The target was an acyl-CoA hydrolase from Planctomycetia. Its site combined an exposed β-strand, a neighbouring helix with a hydrophobic face, and a rim rich in arginines. The binder was a 73-residue minibinder.

Target sequence: MSSPLTLSHRLVLPQDVNHHQTLYAGSLLKYALEAAYVTASQTVGPSANLVLRRVLNIECRRPVPLGTTVTIQGMPLYAARAYLVIGLVGEPWKTSRSVEEEAWLEGLMGFAQTDREGRPAPLPEDLVLGDPQELEVSDSMQKAWARILKRWKKLQTIR

Starting binder: HIDFSKPHQKIKIPTSKSQTADEALEKAAKYIDEALNAEFKARLPIDFDIGPDGKPYPTYAEVEVKPRDAPDD

Predicted complex (target, then binder):
């Protein structure tokens, strides 16, 4: 049984780029939020009623040029009674004219499970969390997930 | 507003009770674009309160910028 991992794919189109022909940060953030929401919904299943509670970290590390197909990995990292934390990594990419060998995006997003009135409601007790250390991925991706775990552990102590 | 002569900056994003999550993200996006274009990396934390309508409203937001090659914490 392997760690749950959600993949989200996007093609960077002309309407998604700024005048430098790189992915506009507004679109980048929407891609990240969508990837996190999909990951969280798949983790929780049909009972999901998730509200974005915190952007613990979204780190935009590299620009992404027009015409690039990007992939964002999503993984559930932590669950409390009514709170779920998702990690994200934007994979290295390449185009016909350029190569990016480092993760372009790293994220930690916290979602609250709620009822109809917006009050905390319990997550299912049978949630499956992932362990990034179990991933069979490139060295750069392993380093990106290691950075995410280190940051999450620091944030837990500060909260 | 980013001062590219500085090795580390934190830029507070104004928040209000009437601001949506999307509006806070849009304000932050302007700084993130500026950073990436200048070979900086940018980090965004945001906190929300969940309103009586069940929707998130931002209570804290900032953009932290460093040179692209700066060491990670």
């Amino acid at each position: 049984m392997s760690s749950p991992l959600t993949l989200s794919h996007r093609l960077v189109l002309p309407q998604d780029v700024n005048h430098h022909q790189t992915l506009y940060a507004g679109s980048l953030l929407k891609y990240a939020l969508e990837a996190a929401y999909v990951t969280a919904s798949q983790t929780v299943g049909p009972s999901a009623n998730l509200v974005l509670r915190r952007v613990l970290n979204i780190e935009c590390r590299r620009p992404v040029p027009l015409g690039t197909t990007v992939t964002i990995q999503g993984m559930p990292l932590y669950a409390a009674r009514a709170y779920l934390v998702i990690g994200l990594v934007g994979e290295p990419w390449k185009t016909s004219r350029s190569v990016e060998e480092e993760a372009w995006l790293e994220g930690l997003m916290g979602f609250a499970q709620t009822d109809r009135e917006g009050r905390p409601a319990p997550l299912p007790e049978d949630l499956v969390l992932g362990d990034p250390q179990e991933l069979e991925v490139s060295d750069s991706m392993q380093k990106a997930w290691a950075r995410i775990l280190k940051r999450w552990k620091k944030l837990q102590t500060i909260r | 507003h980013i001062d590219f002569s500085k090795p580390h900056q934190k830029i507070k994003i104004p928040t209000s009770k009437s601001q949506t999550a999307d509006e806070a993200l849009e304000k932050a996006a302007k700084y993130i674009d500026e950073a990436l274009n200048a070979e900086f990396k940018a980090r965004l934390p945001i906190d929300f309160d969940i309103g009586p309508d069940g929707k998130p409203y931002p209570t804290y937001a900032e953009v932290e910028v460093k040179p692209r090659d700066a060491p990670d914490d």

All structures and binding outcomes here were computed, and none was checked by experiment.

Initially, binder strand 2 paired with the target strand through backbone hydrogen bonds, running from target Arg53 to Cys60. Binder helix 1 lay against target Ala25 and Leu29. Below, residues belong to the binder unless marked as the target's.

## Mutant 1

The N37S/P52R/K55Y variant showed essentially unchanged predicted binding. Shortening helix residue 37 removed its contact with target His20, while loop position 52 and strand 3 position 55 stayed peripheral. The starting design remained the current lead.

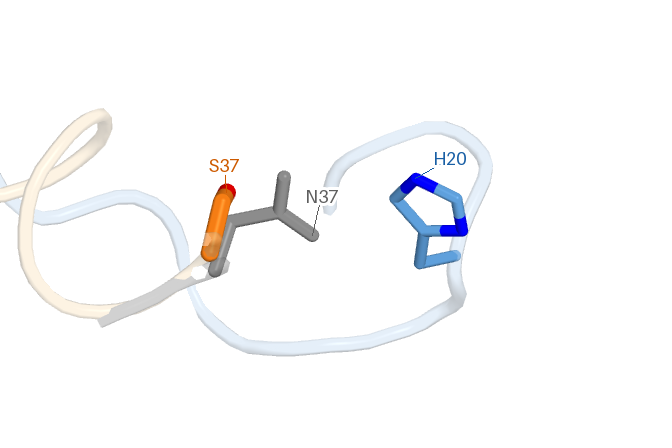
N37S beside target His20, with the old side chain gray, the new one orange and the target blue. The close-ups each come from a single predicted structure, whose polar contacts are dashed; a bond that most other predictions lack is treated as absent in the text.

## Mutant 2

N37L/A42Y/I46F, compared with the current lead, produced far looser predicted binding. Both strand positions, 42 and 46, kept their backbone bonds, but Leu37 lost target His20. Tyr42 pressed against target Cys60 while helix residue Leu36 lost that contact, suggesting crowding between the binder's strand and helix.

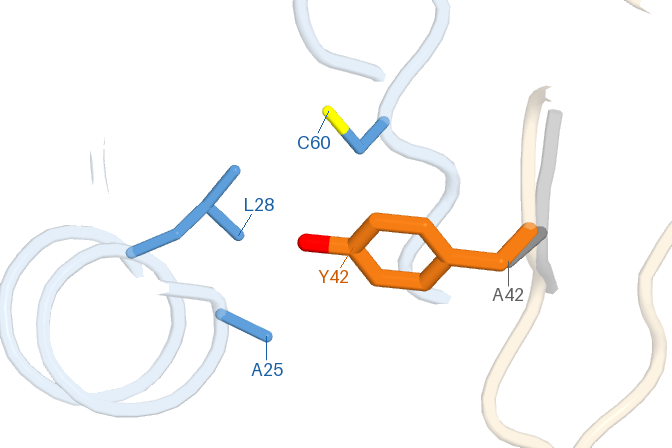
A42Y with target Ala25, Leu28 and Cys60.

## Mutant 3

A29P/F48W appeared highly detrimental to modelled binding. The pose shifted, and Trp48 lacked the backbone bonds that Phe48 had made to target Arg53. Pro29 reached target Gly26, but proline cannot donate a backbone hydrogen bond and may have distorted helix 1.

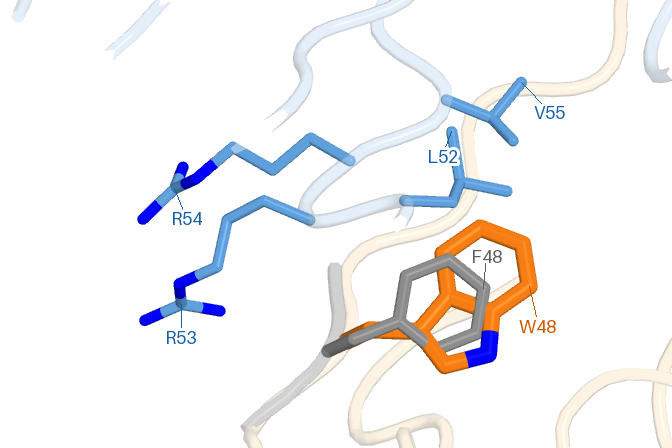
F48W with target Leu52, Arg53, Arg54 and Val55.

## Mutant 4

With I46E/F48I/R68Y, the predicted association deteriorated sharply. The binder could not be placed reliably, so its new contacts were unknown. Ile46 had covered target Val55, Phe48 target Leu52, and loop residue Arg68 target Arg62. Putting a charge at a hydrophobic strand contact was one plausible cost.

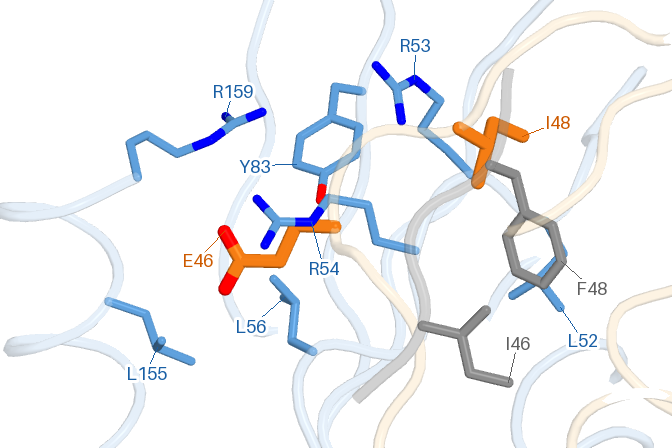
F48I and I46E laid onto the earlier pose, near target Leu52, Arg53, Arg54 and Leu56.

## Mutant 5

Following I32A/K41I/F48W, the binder was expected to bind much less tightly. Ile32 had joined helix 1 to target Ala25, Leu29 and Cys60, a patch that alanine scarcely reached. Trp48 made new contacts, but its neighbours Ile46 and Ile50 lost target Val55 and Val51, respectively. These losses apparently outweighed any relief from removing Lys41's charge beside target Arg61.

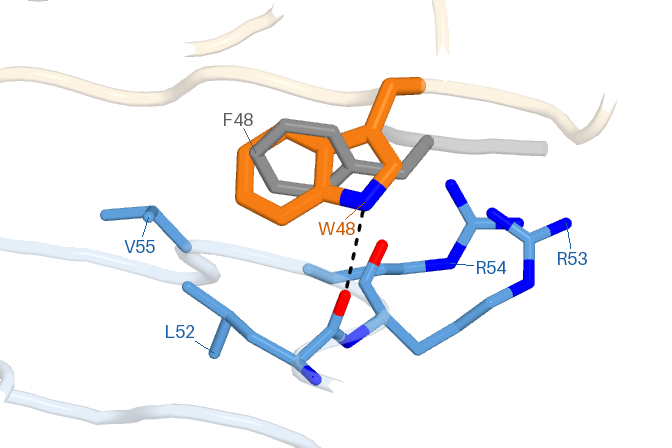
F48W alongside target Leu52 through Val55.

## Mutant 6

The A29F/N37Q/A42M variant showed far poorer computed binding. Phe29 spread across the target helix, Gln37 hydrogen-bonded to target Thr22, and Met42 reached target Leu28. However, Leu25 and Ile32 both lost target Leu29, and Ile32 also lost target Cys60. The added bulk may have propped the helices apart.

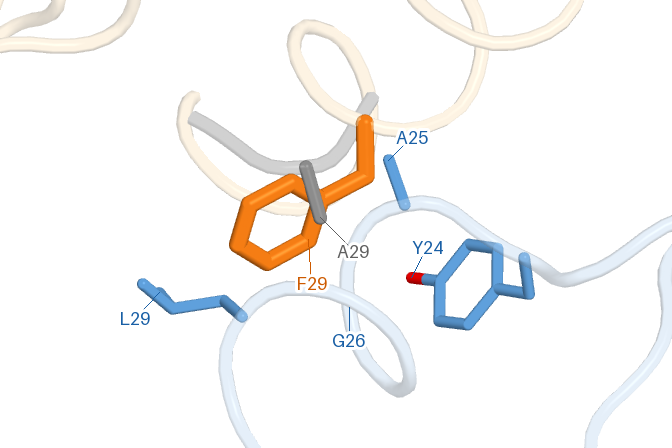
A29F with target Tyr24, Ala25, Gly26 and Leu29.

## Mutant 7

L25M/A42V/I46L produced much looser predicted binding than the current lead. Met25 still met target Leu29, and both strand positions kept their backbone pairing. The contacts did not explain the drop, although this was another mutant that enlarged Ala42.

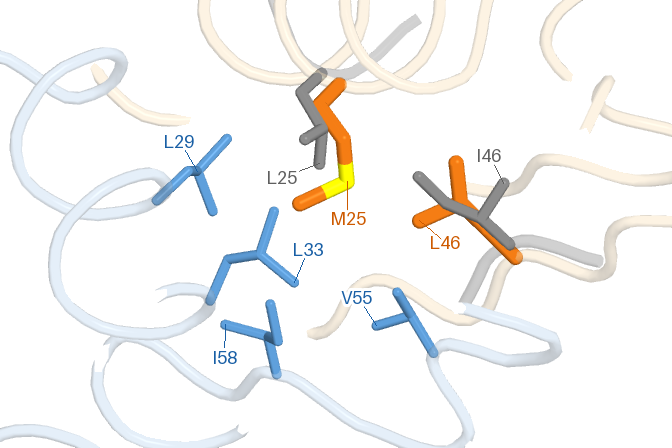
I46L and L25M with target Leu29, Leu33, Val55 and Ile58.

## Mutant 8

A29G/D33Q/N37Q, all in helix 1, appeared detrimental to predicted binding. Gly29 only grazed the target, and Gln37 retained target His20. Gln33 lost the hydrogen bond from Asp33 to the backbone of target Ala25, suggesting that a carboxylate suited this spot better than an amide.

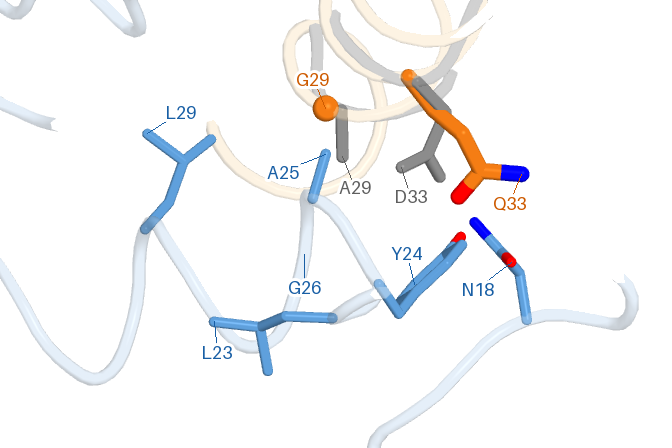
D33Q and A29G near target Asn18, Tyr24, Ala25 and Gly26.

## Mutant 9

With L44V/K55I, the modelled association seemed to hold. The shorter Val44 lost target Leu29 but stayed paired with target Ile58, so the backbone probably mattered more here than side-chain reach. Position 55 remained out of contact, and the current lead was kept.

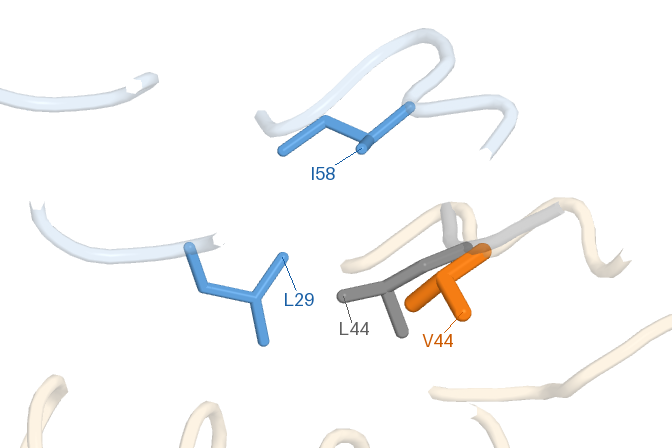
L44V with target Leu29 and Ile58.

## Mutant 10

Following A29R/F48R, the binder was predicted to bind far less tightly. No dependable arrangement of the complex emerged. Arginine was plausibly too large for Ala29's place against target Ala25, and at position 48 it risked repulsion from target Arg53 and Arg54.

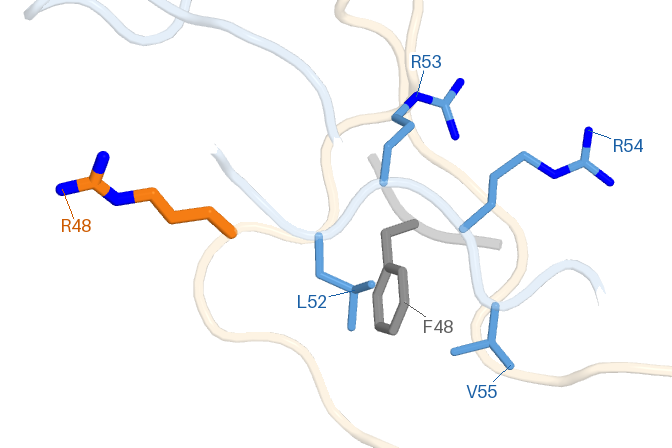
F48R laid onto the earlier pose, beside target Leu52 through Val55.

## Mutant 11

The R43N/I50F/R68F variant showed poorer predicted binding. Asn43 kept a hydrogen bond to target Asn57, and positions 43 and 68 both shed charges that had sat near target arginines. Yet Phe50 lost Ile50's contact with target Arg53, and Leu25 and Asp33 lost contacts too. Weaker packing may have outweighed the reduced repulsion.

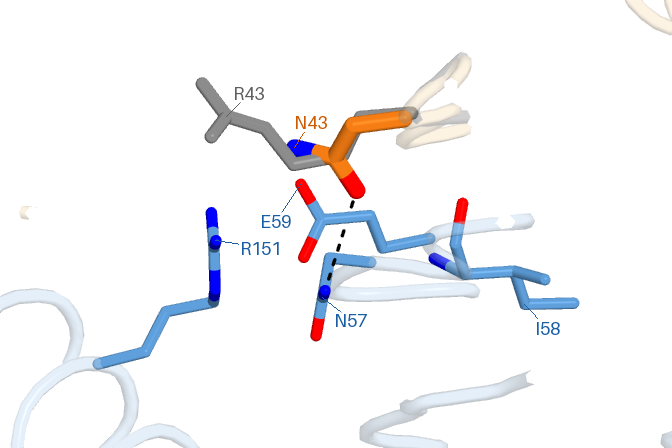
R43N with target Asn57, Ile58, Glu59 and Arg151.

## Mutant 12

A21V/D33E/K41R produced tighter predicted binding than the current lead, which was still the starting design. The longer Glu33 kept the bond to the target Ala25 backbone and added one to target Asn18. On strand 2, Arg41 gained a salt bridge with target Glu59, while helix residue Val21 brushed target Leu33 and Leu52. Their contributions could not be separated, and all three were carried forward.

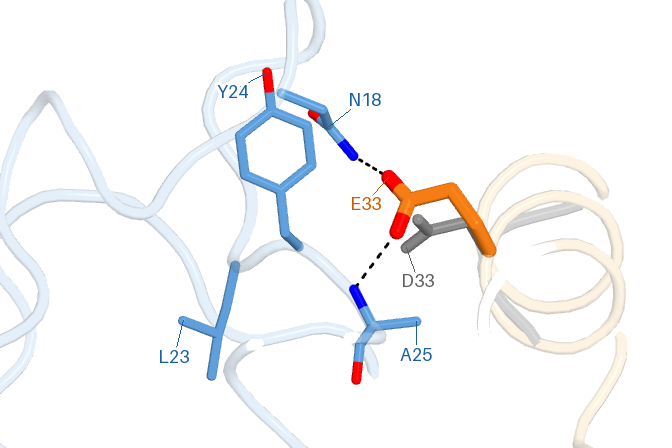
D33E with target Asn18, Leu23, Tyr24 and Ala25.

## Mutant 13

A42M/D49S appeared strongly detrimental to computed binding. Met42 added bulk against target Cys60, and farther along the strand Ser49 gave up the salt bridge with target Arg53. Either crowding or the lost attraction could have contributed.

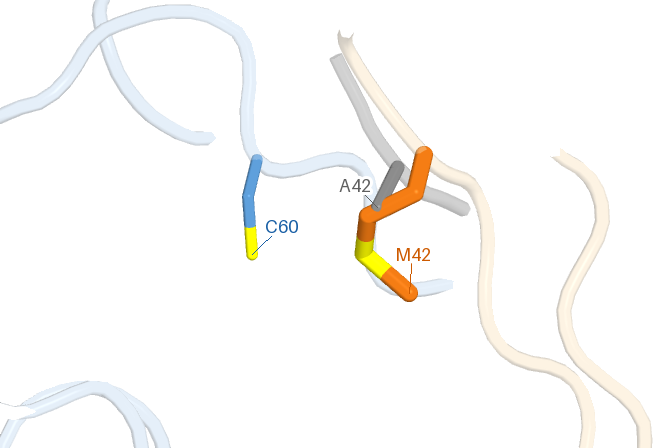
A42M beside target Cys60.

## Mutant 14

With A29G/P45N, the predicted association improved. Pro45 had only skimmed the target strand, whereas Asn45 hydrogen-bonded to both the backbone and side chain of target Asn57. Gly29 made little contact but may have let helix 1 settle, as Leu25 gained target Leu33 and Leu36 gained target Pro63. A29G had also featured in mutant 8, so its own value stayed uncertain. This mutant became the current lead.

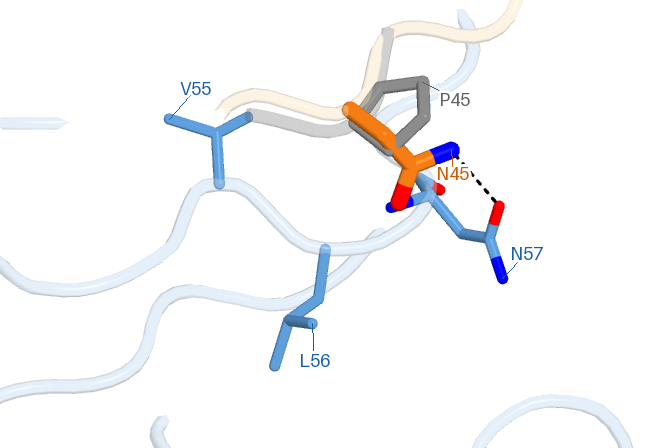
P45N with target Val55, Leu56 and Asn57.

## Mutant 15

Following V21I/D49N, the binder was expected to bind about as tightly as the current lead, which was retained. Ile21 met target Leu52 as valine had. Asn49 lost the salt bridge with target Arg53 at no evident cost, making Met42 the likelier problem in mutant 13.

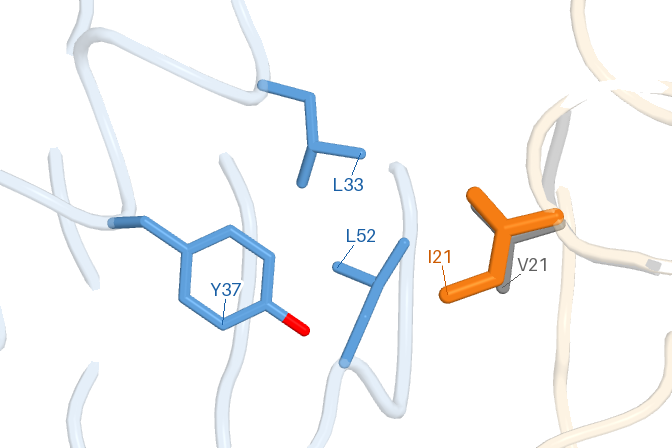
V21I with target Leu33, Tyr37 and Leu52.

## Mutant 16

The G29L/E33T/D47Q variant showed poorer modelled binding. Thr33 lost the bond to the target Ala25 backbone, and strand residue Gln47 lost the salt bridge with target Arg54. Leu29 rested against target Ala25 and Gly26 while Val21, Leu25 and Asn37 each lost a contact, again suggesting that bulk here lifted the helix.

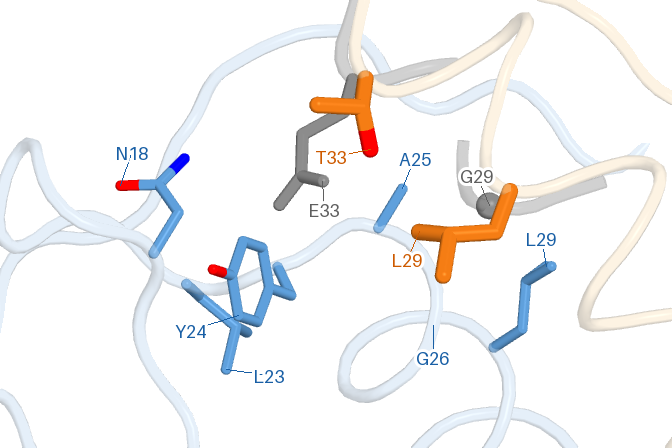
E33T and G29L near target Asn18, Tyr24, Ala25 and Gly26.

## Final design

The best design was mutant 14, carrying A21V, A29G, D33E, K41R and P45N. Its predicted binding was far better than that of the starting design, and its interface was modelled with confidence.

Final binder: HIDFSKPHQKIKIPTSKSQTVDEALEKAGKYIEEALNAEFRARLNIDFDIGPDGKPYPTYAEVEVKPRDAPDD

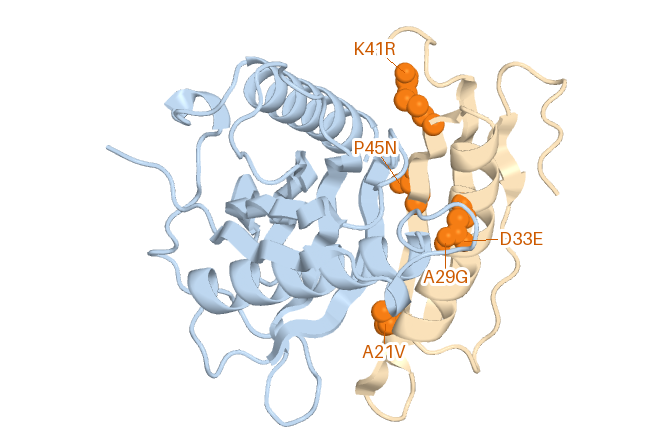
The final complex, with the target pale blue, the binder pale orange and the changed side chains as orange spheres.

## What the predictions favored

The predictions favored a binder strand paired along target Arg53 to Cys60, with a small Ala42 and hydrophobic Ile46, Phe48 and Ile50. Position 44 accepted leucine or valine. Between these, polar side chains suited the target: Arg41 for target Glu59, Asn45 for target Asn57, and Asp47 for target Arg54. The charge at position 49 seemed dispensable.

On helix 1, they favored aliphatic residues at 21, 25, 32 and 36, glycine or alanine at 29, and a carboxylate at 33 facing the target Ala25 backbone.

Because substitutions always came in groups, these preferences remained inferences. The clearest things to avoid were enlarging position 29 or 42 and replacing Ile46 or Phe48, even where the new side chain added contacts of its own.